The starting design was a 120-residue nanobody set against the sulfurtransferase TUM1 of Saccharomyces cerevisiae, meeting its helices and loops with all three CDRs and part of the framework. Every structure and outcome described here was computed, not measured.

Target sequence: MPLFDLISPKAFVKLVASEKVHRIVPVDATWYLPSWKLDNKVDFLTKPRIPNSIFFDIDAISDKKSPYPHMFPTKKVFDDAMSNLGVQKDDILVVYDRVGNFSSPRCAWTLGVMGHPKVYLLNNFNQYREFKYPLDSSKVAAFSPYPKSHYESSESFQDKEIVDYEEMFQLVKSGELAKKFNAFDARSLGRFEGTEPEPRSDIPSGHIPGTQPLPYGSLLDPETKTYPEAGEAIHATLEKALKDFHCTLDPSKPTICSCGTGVSGVIIKTALELAGVPNVRLYDGSWTEWVLKSGPEWIAENRD

Starting nanobody: QVQLQESGGGLVQPGGSLRLSCAASGFTFSTYWMYWVRQAPEKGLEWVSTIASNGSETYYKDSVKGRFTVSRDNAKNTLYLQMNSLKPEDAAQYYCAAGFMDFPQLAEYRGQGTQVTVSS

Here is the predicted structure of the unmutated complex.
Amino acid sequence: MPLFDLISPKAFVKLVASEKVHRIVPVDATWYLPSWKLDNKVDFLTKPRIPNSIFFDIDAISDKKSPYPHMFPTKKVFDDAMSNLGVQKDDILVVYDRVGNFSSPRCAWTLGVMGHPKVYLLNNFNQYREFKYPLDSSKVAAFSPYPKSHYESSESFQDKEIVDYEEMFQLVKSGELAKKFNAFDARSLGRFEGTEPEPRSDIPSGHIPGTQPLPYGSLLDPETKTYPEAGEAIHATLEKALKDFHCTLDPSKPTICSCGTGVSGVIIKTALELAGVPNVRLYDGSWTEWVLKSGPEWIAENRD
Amino acid sequence: QVQLQESGGGLVQPGGSLRLSCAASGFTFSTYWMYWVRQAPEKGLEWVSTIASNGSETYYKDSVKGRFTVSRDNAKNTLYLQMNSLKPEDAAQYYCAAGFMDFPQLAEYRGQGTQVTVSS
């Protein structure tokens, strides 16, 4: 079973109207690049949200001991955050973000990896607003309308879902990443090639040797930022992106996705999984961790 | 002082062509993603096209695919939109805009626009 399911705005509204047993909890997982100078917490508190939403802070709900941003949270960090938000194990969680399908796939994936039973990714909040579905425009002072709960995650699929730095480095050093894996980078082609700067000025552009460029925008509708939902459209979108960026995908090989800091890499991981690609993992530390730990001799700028 | 100055609009018959230009100054053009957006009378802004900072990625609204081509010349700090096979529905005020990555709704700068009119 997938860790989460895609749900359209129309299907979501029907679910809210028909679900009589389980609480439906929309989850605002908005994250903005630091360079955008936007404030996701302020936006949650002051701008329209789906009624009864909680705010999942991707920056805060992360491994506190890591120097790198957005590293996958420990069980304690995750369970404490879910408890403080008042989430219950039988809640149906519906994850969205204010940018499109940008950070919400990361949140939906995190919830699924930590074993939350029923998770949806809304496809997407922009379309929800475009269709004029109900919003709560009140100003609030809290990140959840629910009383604190006692959340305890009982399963973790981290071993099946995450590649860490040590594993990634061994695969690159041995040459096995290029040879035995489909490895994709969700960053823009220019960042991959070293011809466009990284958003962080202290991080050079380039790519991890053995990865192929698969910019996440190529797997979403360019206007709506939605995933295709029909089976033929899913495959056609993936085939076009692979062709446009001169990528190969061997279905007999396992797949690793990466990006800048482990957020947008889940966008392409989700698209690949919708297309039926098996065994897709995320290199959680992604480009930022790679550059800072590995040094310049492990940076590629041209295609391998 | 950031400036985005569009030009090249005008009156054209259905099926005709126009080439829009956007001259940029006051910021480092080559580091920005650029967009074309348009607005017909009494309508909201409508995204038309996106081009990456180095020109390596381009994206189009479905209704203009195959008819419009976005391009840029970073040495001249200029963005272009070649519009072929124009239809009455393409008539609008066209704006160039600048921002980071493929999120035109978060654009940092936008120009004053140039009018495109399509009539027989």
């Amino acid at each position: 079973m997938p860790l989460f399911d895609l749900i359209s705005p129309k299907a979501f509204v029907k679910l809210v109207a028909s679900e009589k047993v389980h609480r439906i909890v929309p989850v605002d997982a908005t994250w903005y690049l630091p360079s955008w100078k936007l404030d996701n917490k302020v936006d949650f508190l002051t701008k329209p949200r789906i009624p009864n939403s909680i705010f999942f802070d991707i920056d805060a709900i992360s491994d506190k001991k890591s120097p790198y941003p957005h590293m996958f949270p420990t069980k304690k960090v995750f369970d404490d955050a879910m408890s403080n938000l008042g989430v219950q194990k039988d809640d149906i969680l519906v994850v969205y973000d204010r940018v499109g399908n940008f950070s919400s796939p990361r949140c939906a994936w995190t919830l699924g990896v930590m074993g939350h039973p029923k998770v949806y990714l809304l496809n997407n909040f922009n379309q929800y607003r475009e269709f004029k579905y109900p919003l709560d425009s009140s100003k609030v002072a809290a990140f959840s309308p629910y009383p604190k709960s006692h959340y305890e995650s009982s399963e973790s699929f981290q071993d099946k879902e995450i590649v860490d730095y040590e594993e990634m480095f061994q695969l690159v050093k041995s040459g096995e990443l290029a040879k035995k894996f489909n490895a994709f980078d969700a960053r823009s082609l220019g960042r991959f090639e070293g011809t466009e700067p990284e958003p962080r000025s202290d991080i050079p552009s380039g790519h991890i040797p053995g990865t192929q460029p698969l910019p996440y925008g190529s797997l979403l509708d360019p206007e709506t930022k939605t995933y295709p939902e029909a089976g033929e459209a899913i495959h056609a979108t993936l085939e076009k992106a692979l062709k446009d960026f001169h990528c190969t995908l061997d279905p007999s090989k396992p797949t690793i996705c990466s990006c800048g800091t482990g957020v947008s890499g889940v966008i392409i991981k989700t698209a690949l999984e919708l297309a039926g690609v098996p065994n897709v993992r995320l290199y959680d530390g992604s480009w930022t961790e790679w550059v800072l730990k590995s040094g310049p001799e492990w940076i590629a700028e041209n295609r391998d | 002082q950031v400036q985005l100055q569009e030009s090249g609009g005008g009156l054209v018959q259905p099926g005709g062509s126009l080439r829009l230009s956007c001259a940029a100054s006051g910021f480092t053009f080559s580091t920005y993603w650029m967009y074309w957006v348009r607005q017909a009378p009494e309508k909201g802004l409508e995204w038309v096209s996106t081009i990456a900072s180095n020109g390596s990625e381009t994206y189009y609204k479905d209704s203009v695919k195959g008819r419009f081509t976005v391009s840029r010349d970073n040495a001249k700090n200029t963005l272009y939109l070649q519009m072929n096979s124009l239809k009455p529905e393409d008539a609008a005020q066209y704006y160039c805009a600048a921002g980071f990555m493929d999120f035109p709704q978060l654009a940092e700068y936008r120009g004053q626009g140039t009018q495109v009119t399509v009539s027989s």

Numbering is sequential along each chain and follows no antibody scheme. CDR3 laid F100, M101, F103 and L106 across a hydrophobic patch formed by target L33, W36, L38, V99, F102 and Y216. Binder W33 and S53 hydrogen-bonded to target E196, while binder K61 and D102 formed salt bridges with target E223 and K225, respectively.

The first variant combined S53Y and Y59N in CDR2, replacing the serine bonded to target E196 and a tyrosine resting on target G217 and P222. It ranked far worse than the start, and no reliable binding pose emerged. Crowding at 53 or lost packing at 59 could have been responsible, but the two cannot be separated.

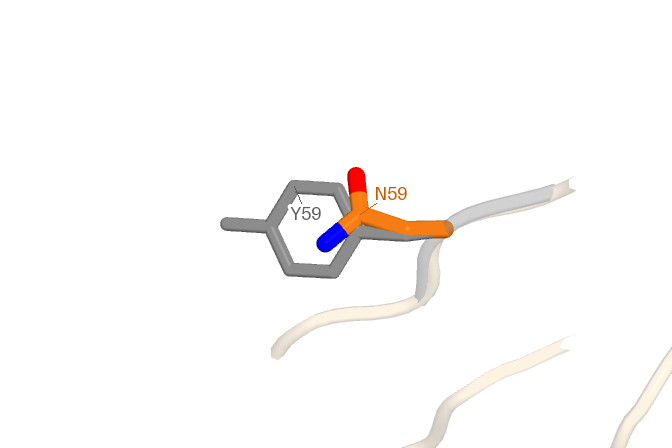
Y59N is shown with the old binder laid onto the new pose, the old side chain gray and the new orange, and no target residue (otherwise blue) near enough to draw. In every panel, a dashed line is a polar contact in that particular model; the description keeps to bonds found in a majority of the models.

Q105R, also made from the start, changed a CDR3 glutamine that hydrogen-bonded to the backbone of target V99. The result ranked far worse. The nanobody could not be placed with confidence, perhaps because a long, charged arginine suited the edge of the hydrophobic patch poorly.

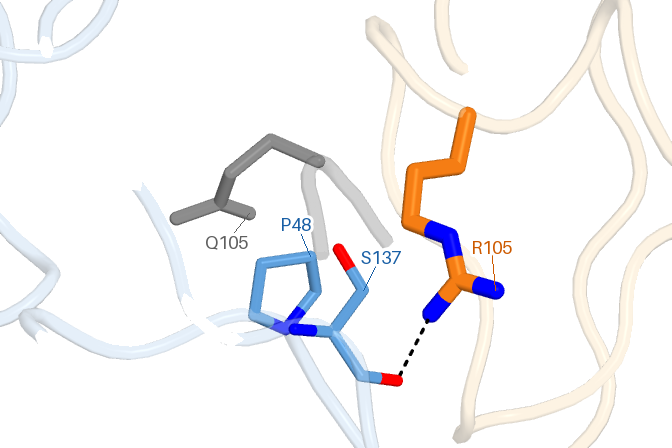
Q105R appears with target P48 and S137, the old binder laid onto the new pose.

Next door, L106S put serine in place of a leucine lying against target W36 and L38. This too ranked far worse, leaving the pose uncertain. A small polar side chain probably could not cover those nonpolar residues.

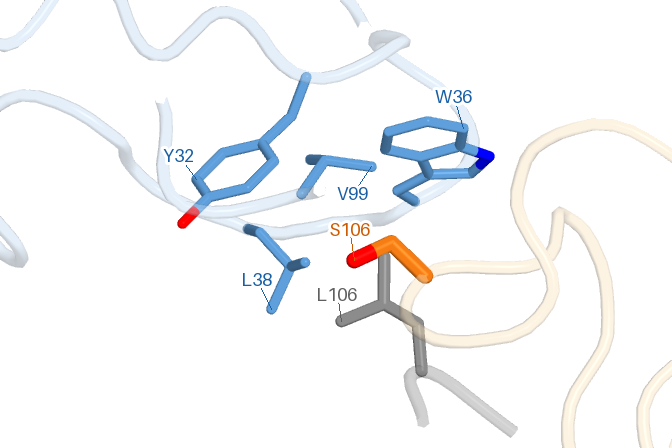
L106S is shown among target Y32, W36, L38 and V99.

In CDR1, W33Y exchanged the tryptophan that touched target S188 and bonded to E196 for another aromatic residue. The variant ranked far worse and had no dependable pose. Tyrosine may have been unable to match the indole's shape and the position of its hydrogen-bond donor.

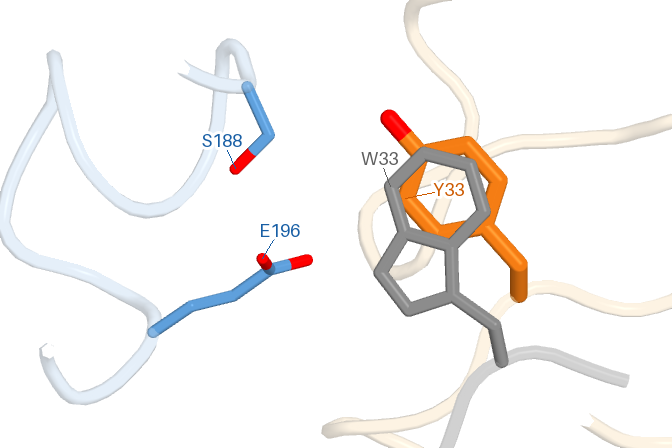
W33Y is shown beside target S188 and E196.

M101E and P104W were then made together in CDR3. The methionine had contacted target L33, F102 and Y216, whereas the proline had no steady partner. The pair ranked better and became the working design. Binder E101 packed against target L33 and W36, formed a salt bridge with R191 and hydrogen-bonded to Y216. Binder W104 lay against target E223 and bonded to its backbone. These additions plausibly outweighed the contacts lost by binder W33 and Q105, though neither substitution can be credited alone.

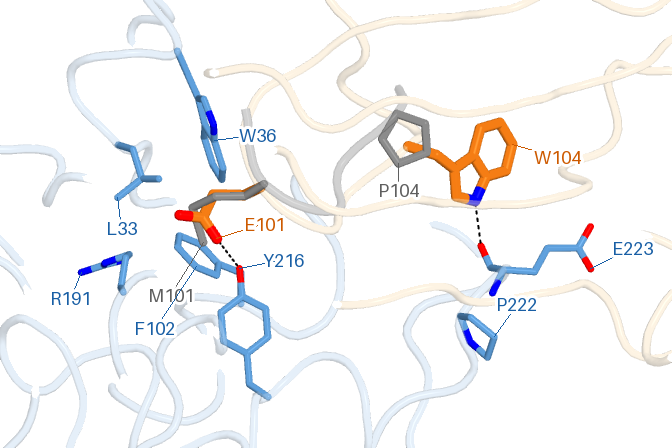
M101E and P104W are shown with target L33, W36, F102, R191, Y216, P222 and E223.

L106V shortened the leucine, which now touched target W36 and V99. The ranking hardly moved, and leucine was retained. Valine reached both partners, suggesting, alongside the earlier serine result, that nonpolar character mattered more here than exact length.

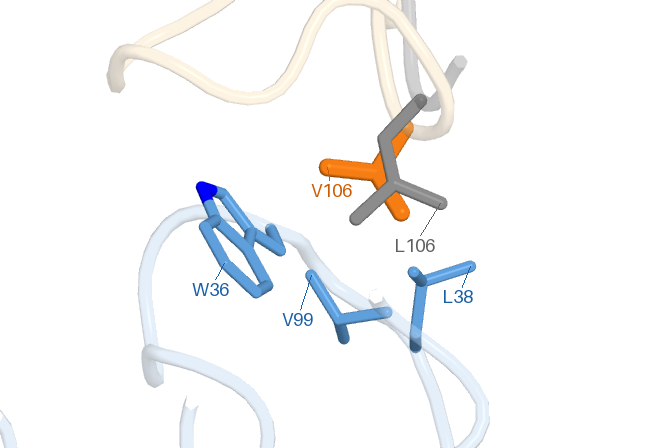
L106V is shown against target W36, L38 and V99.

S53T added a methyl group to the CDR2 serine bonded to target E196. It ranked level with the working design and was not adopted. Threonine preserved the bond and added packing on E196, but binder F100 and E101 lost some contacts, which may have cancelled any benefit.

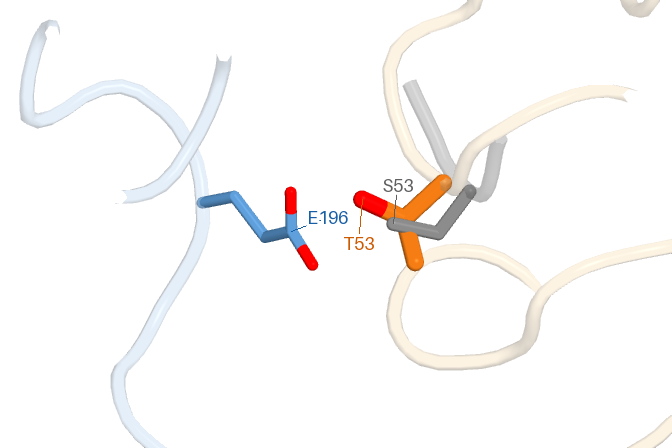
S53T appears next to target E196.

F103Y added a hydroxyl to the CDR3 ring seated among target W36, V99, F102, Y216 and K225. This variant ranked better and was carried forward. Tyrosine kept all those neighbors and hydrogen-bonded to the backbone of target N101. The likely advantage was satisfying a polar group at the pocket's edge without sacrificing aromatic packing.

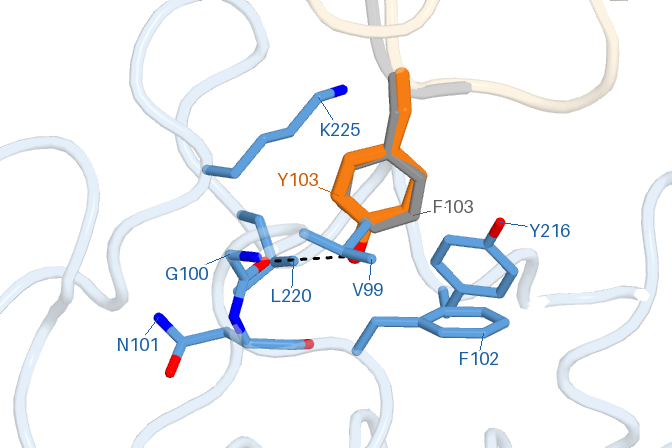
F103Y is shown with target V99, G100, N101, F102, Y216, L220 and K225.

F100N replaced a CDR3 phenylalanine that covered target S35 and W36 and bonded to W36 through its own backbone. It ranked worse, so phenylalanine stayed. Asparagine hydrogen-bonded to both target residues but no longer packed against W36, and binder E101 lost its salt bridge to target R191. The new bonds, which compete with water, apparently did not repay those losses.

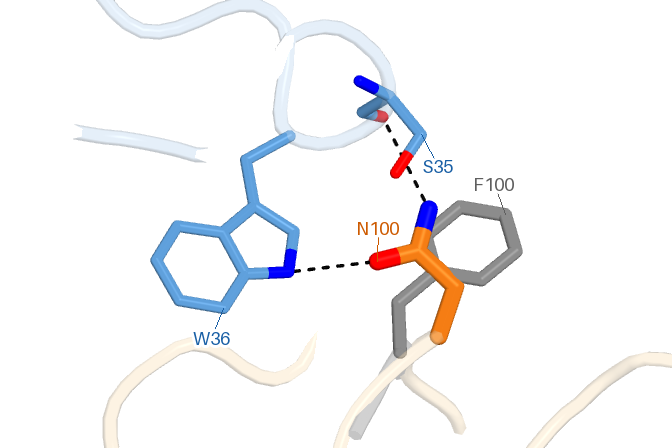
F100N is shown beside target S35 and W36.

Back in CDR2, N54T altered an asparagine that bonded to target T195 and touched E196. The threonine variant ranked better and became the working design. T54 packed against both residues without the hydrogen bond, and binder W33 regained contact with target S188. A compact, branched side chain may have fitted this loop more snugly, although the contacts do not fully explain the gain, especially as binder E101 now lay near the like-charged target E196.

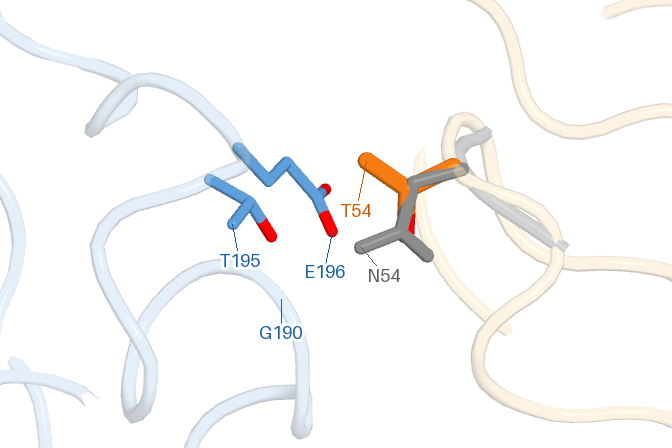
N54T appears with target G190, T195 and E196.

W33V put a small aliphatic residue in place of the CDR1 tryptophan, which again engaged both target S188 and E196. It ranked far worse than the working design, with no trustworthy pose. Together with the tyrosine result, this suggested a need for the indole itself.

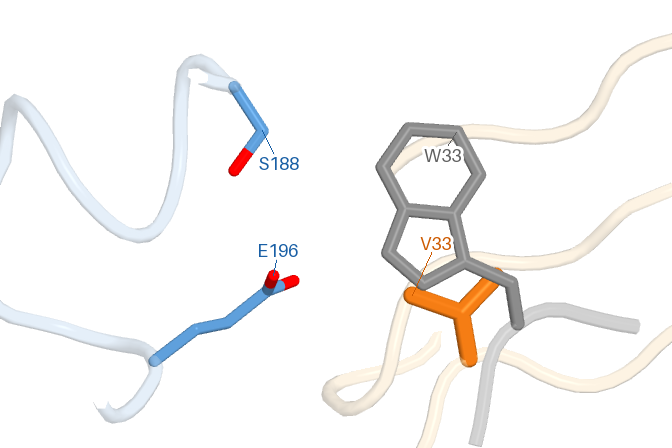
W33V is shown near target S188 and E196.

Y103I removed the ring from the pocket, where the tyrosine's hydrogen bond now went to the backbone of target G100. A worse ranking followed. Isoleucine still touched target W36, V99 and F102, but lost G100, Y216 and K225, so hydrophobicity alone seemed insufficient without the ring's reach and hydroxyl.

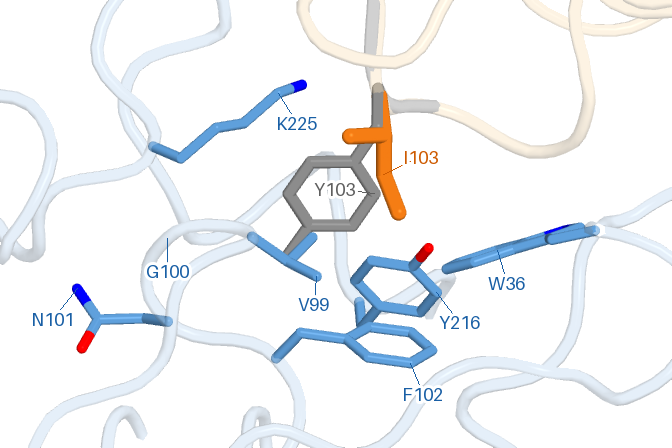
Y103I is shown among target W36, V99, G100, N101, F102, Y216 and K225.

Another variant paired W33Y with E57W in CDR2. Binder W33 had engaged target S188 and E196, while E57 had lain along target S188, L189, P215 and F245 and bonded to the L189 backbone. The combination ranked far worse. Y33 only grazed target S188, and W57 contacted target L189, D244 and F245 without the backbone bond. Since W33Y alone had been very damaging in the starting design, the effect of E57W remained unclear.

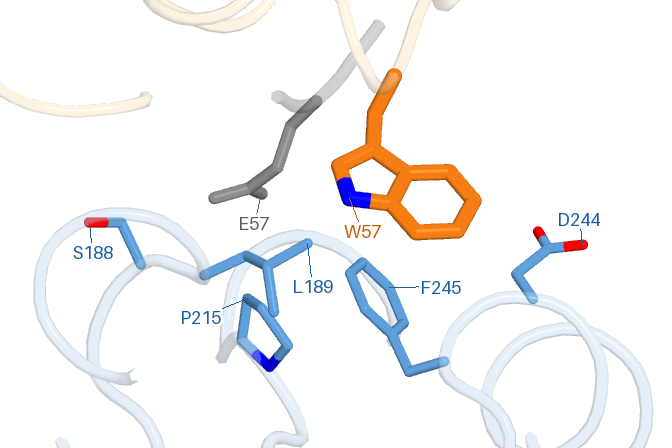
E57W is shown with target S188, L189, P215, D244 and F245.

Y103W enlarged the ring that sat in the hydrophobic pocket and bonded to target G100. It ranked worse than the working design. Tryptophan kept most of the packing but bonded to target Y216 instead, and binder F100 lost its contact with target S35 and its bond to W36. The extra bulk probably shifted CDR3 while giving up the backbone bond.

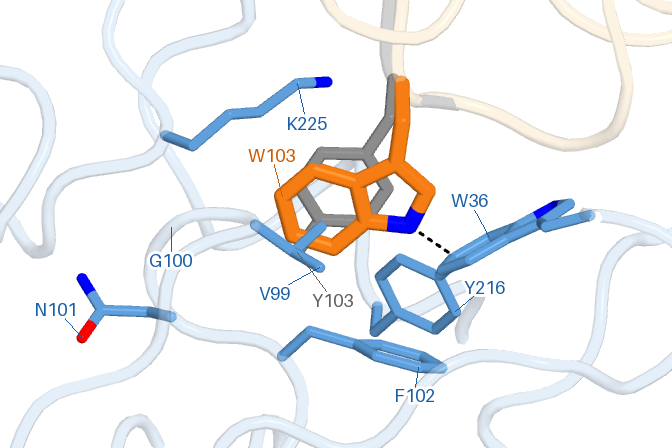
Y103W appears among target W36, V99, G100, N101, F102, Y216 and K225.

The best design overall carried N54T, M101E, F103Y and P104W. It ranked far better than the start, and its interface was predicted with confidence.

Final nanobody: QVQLQESGGGLVQPGGSLRLSCAASGFTFSTYWMYWVRQAPEKGLEWVSTIASTGSETYYKDSVKGRFTVSRDNAKNTLYLQMNSLKPEDAAQYYCAAGFEDYWQLAEYRGQGTQVTVSS

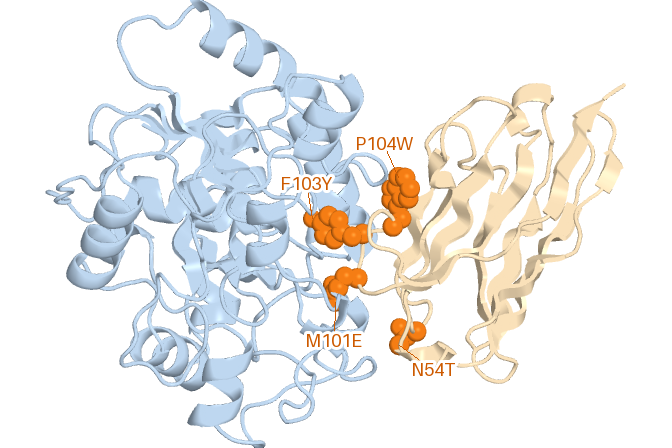
The whole final complex is shown with the target pale blue, the binder pale orange and the side chains that differ from the start as orange spheres.

Against this face of TUM1, the predictions favored a CDR3 that covered the patch around target W36 while satisfying its polar rim. That meant phenylalanine at binder position 100, leucine or valine at 106, and tyrosine at 103 to reach the target backbone. Binder E101 and W104 were favored as a pair, the first facing target R191 and Y216, the second E223. Around target T195 and E196, the preferred binder residues were tryptophan at 33, serine or threonine at 53, and threonine at 54. Binder W47, K61 and D102 kept their contacts but were never varied, and E57 was never varied alone. The predictions disfavored replacing W33, placing small polar residues at 100 or 106, using isoleucine or tryptophan at 103, putting arginine at 105, and combining S53Y with Y59N.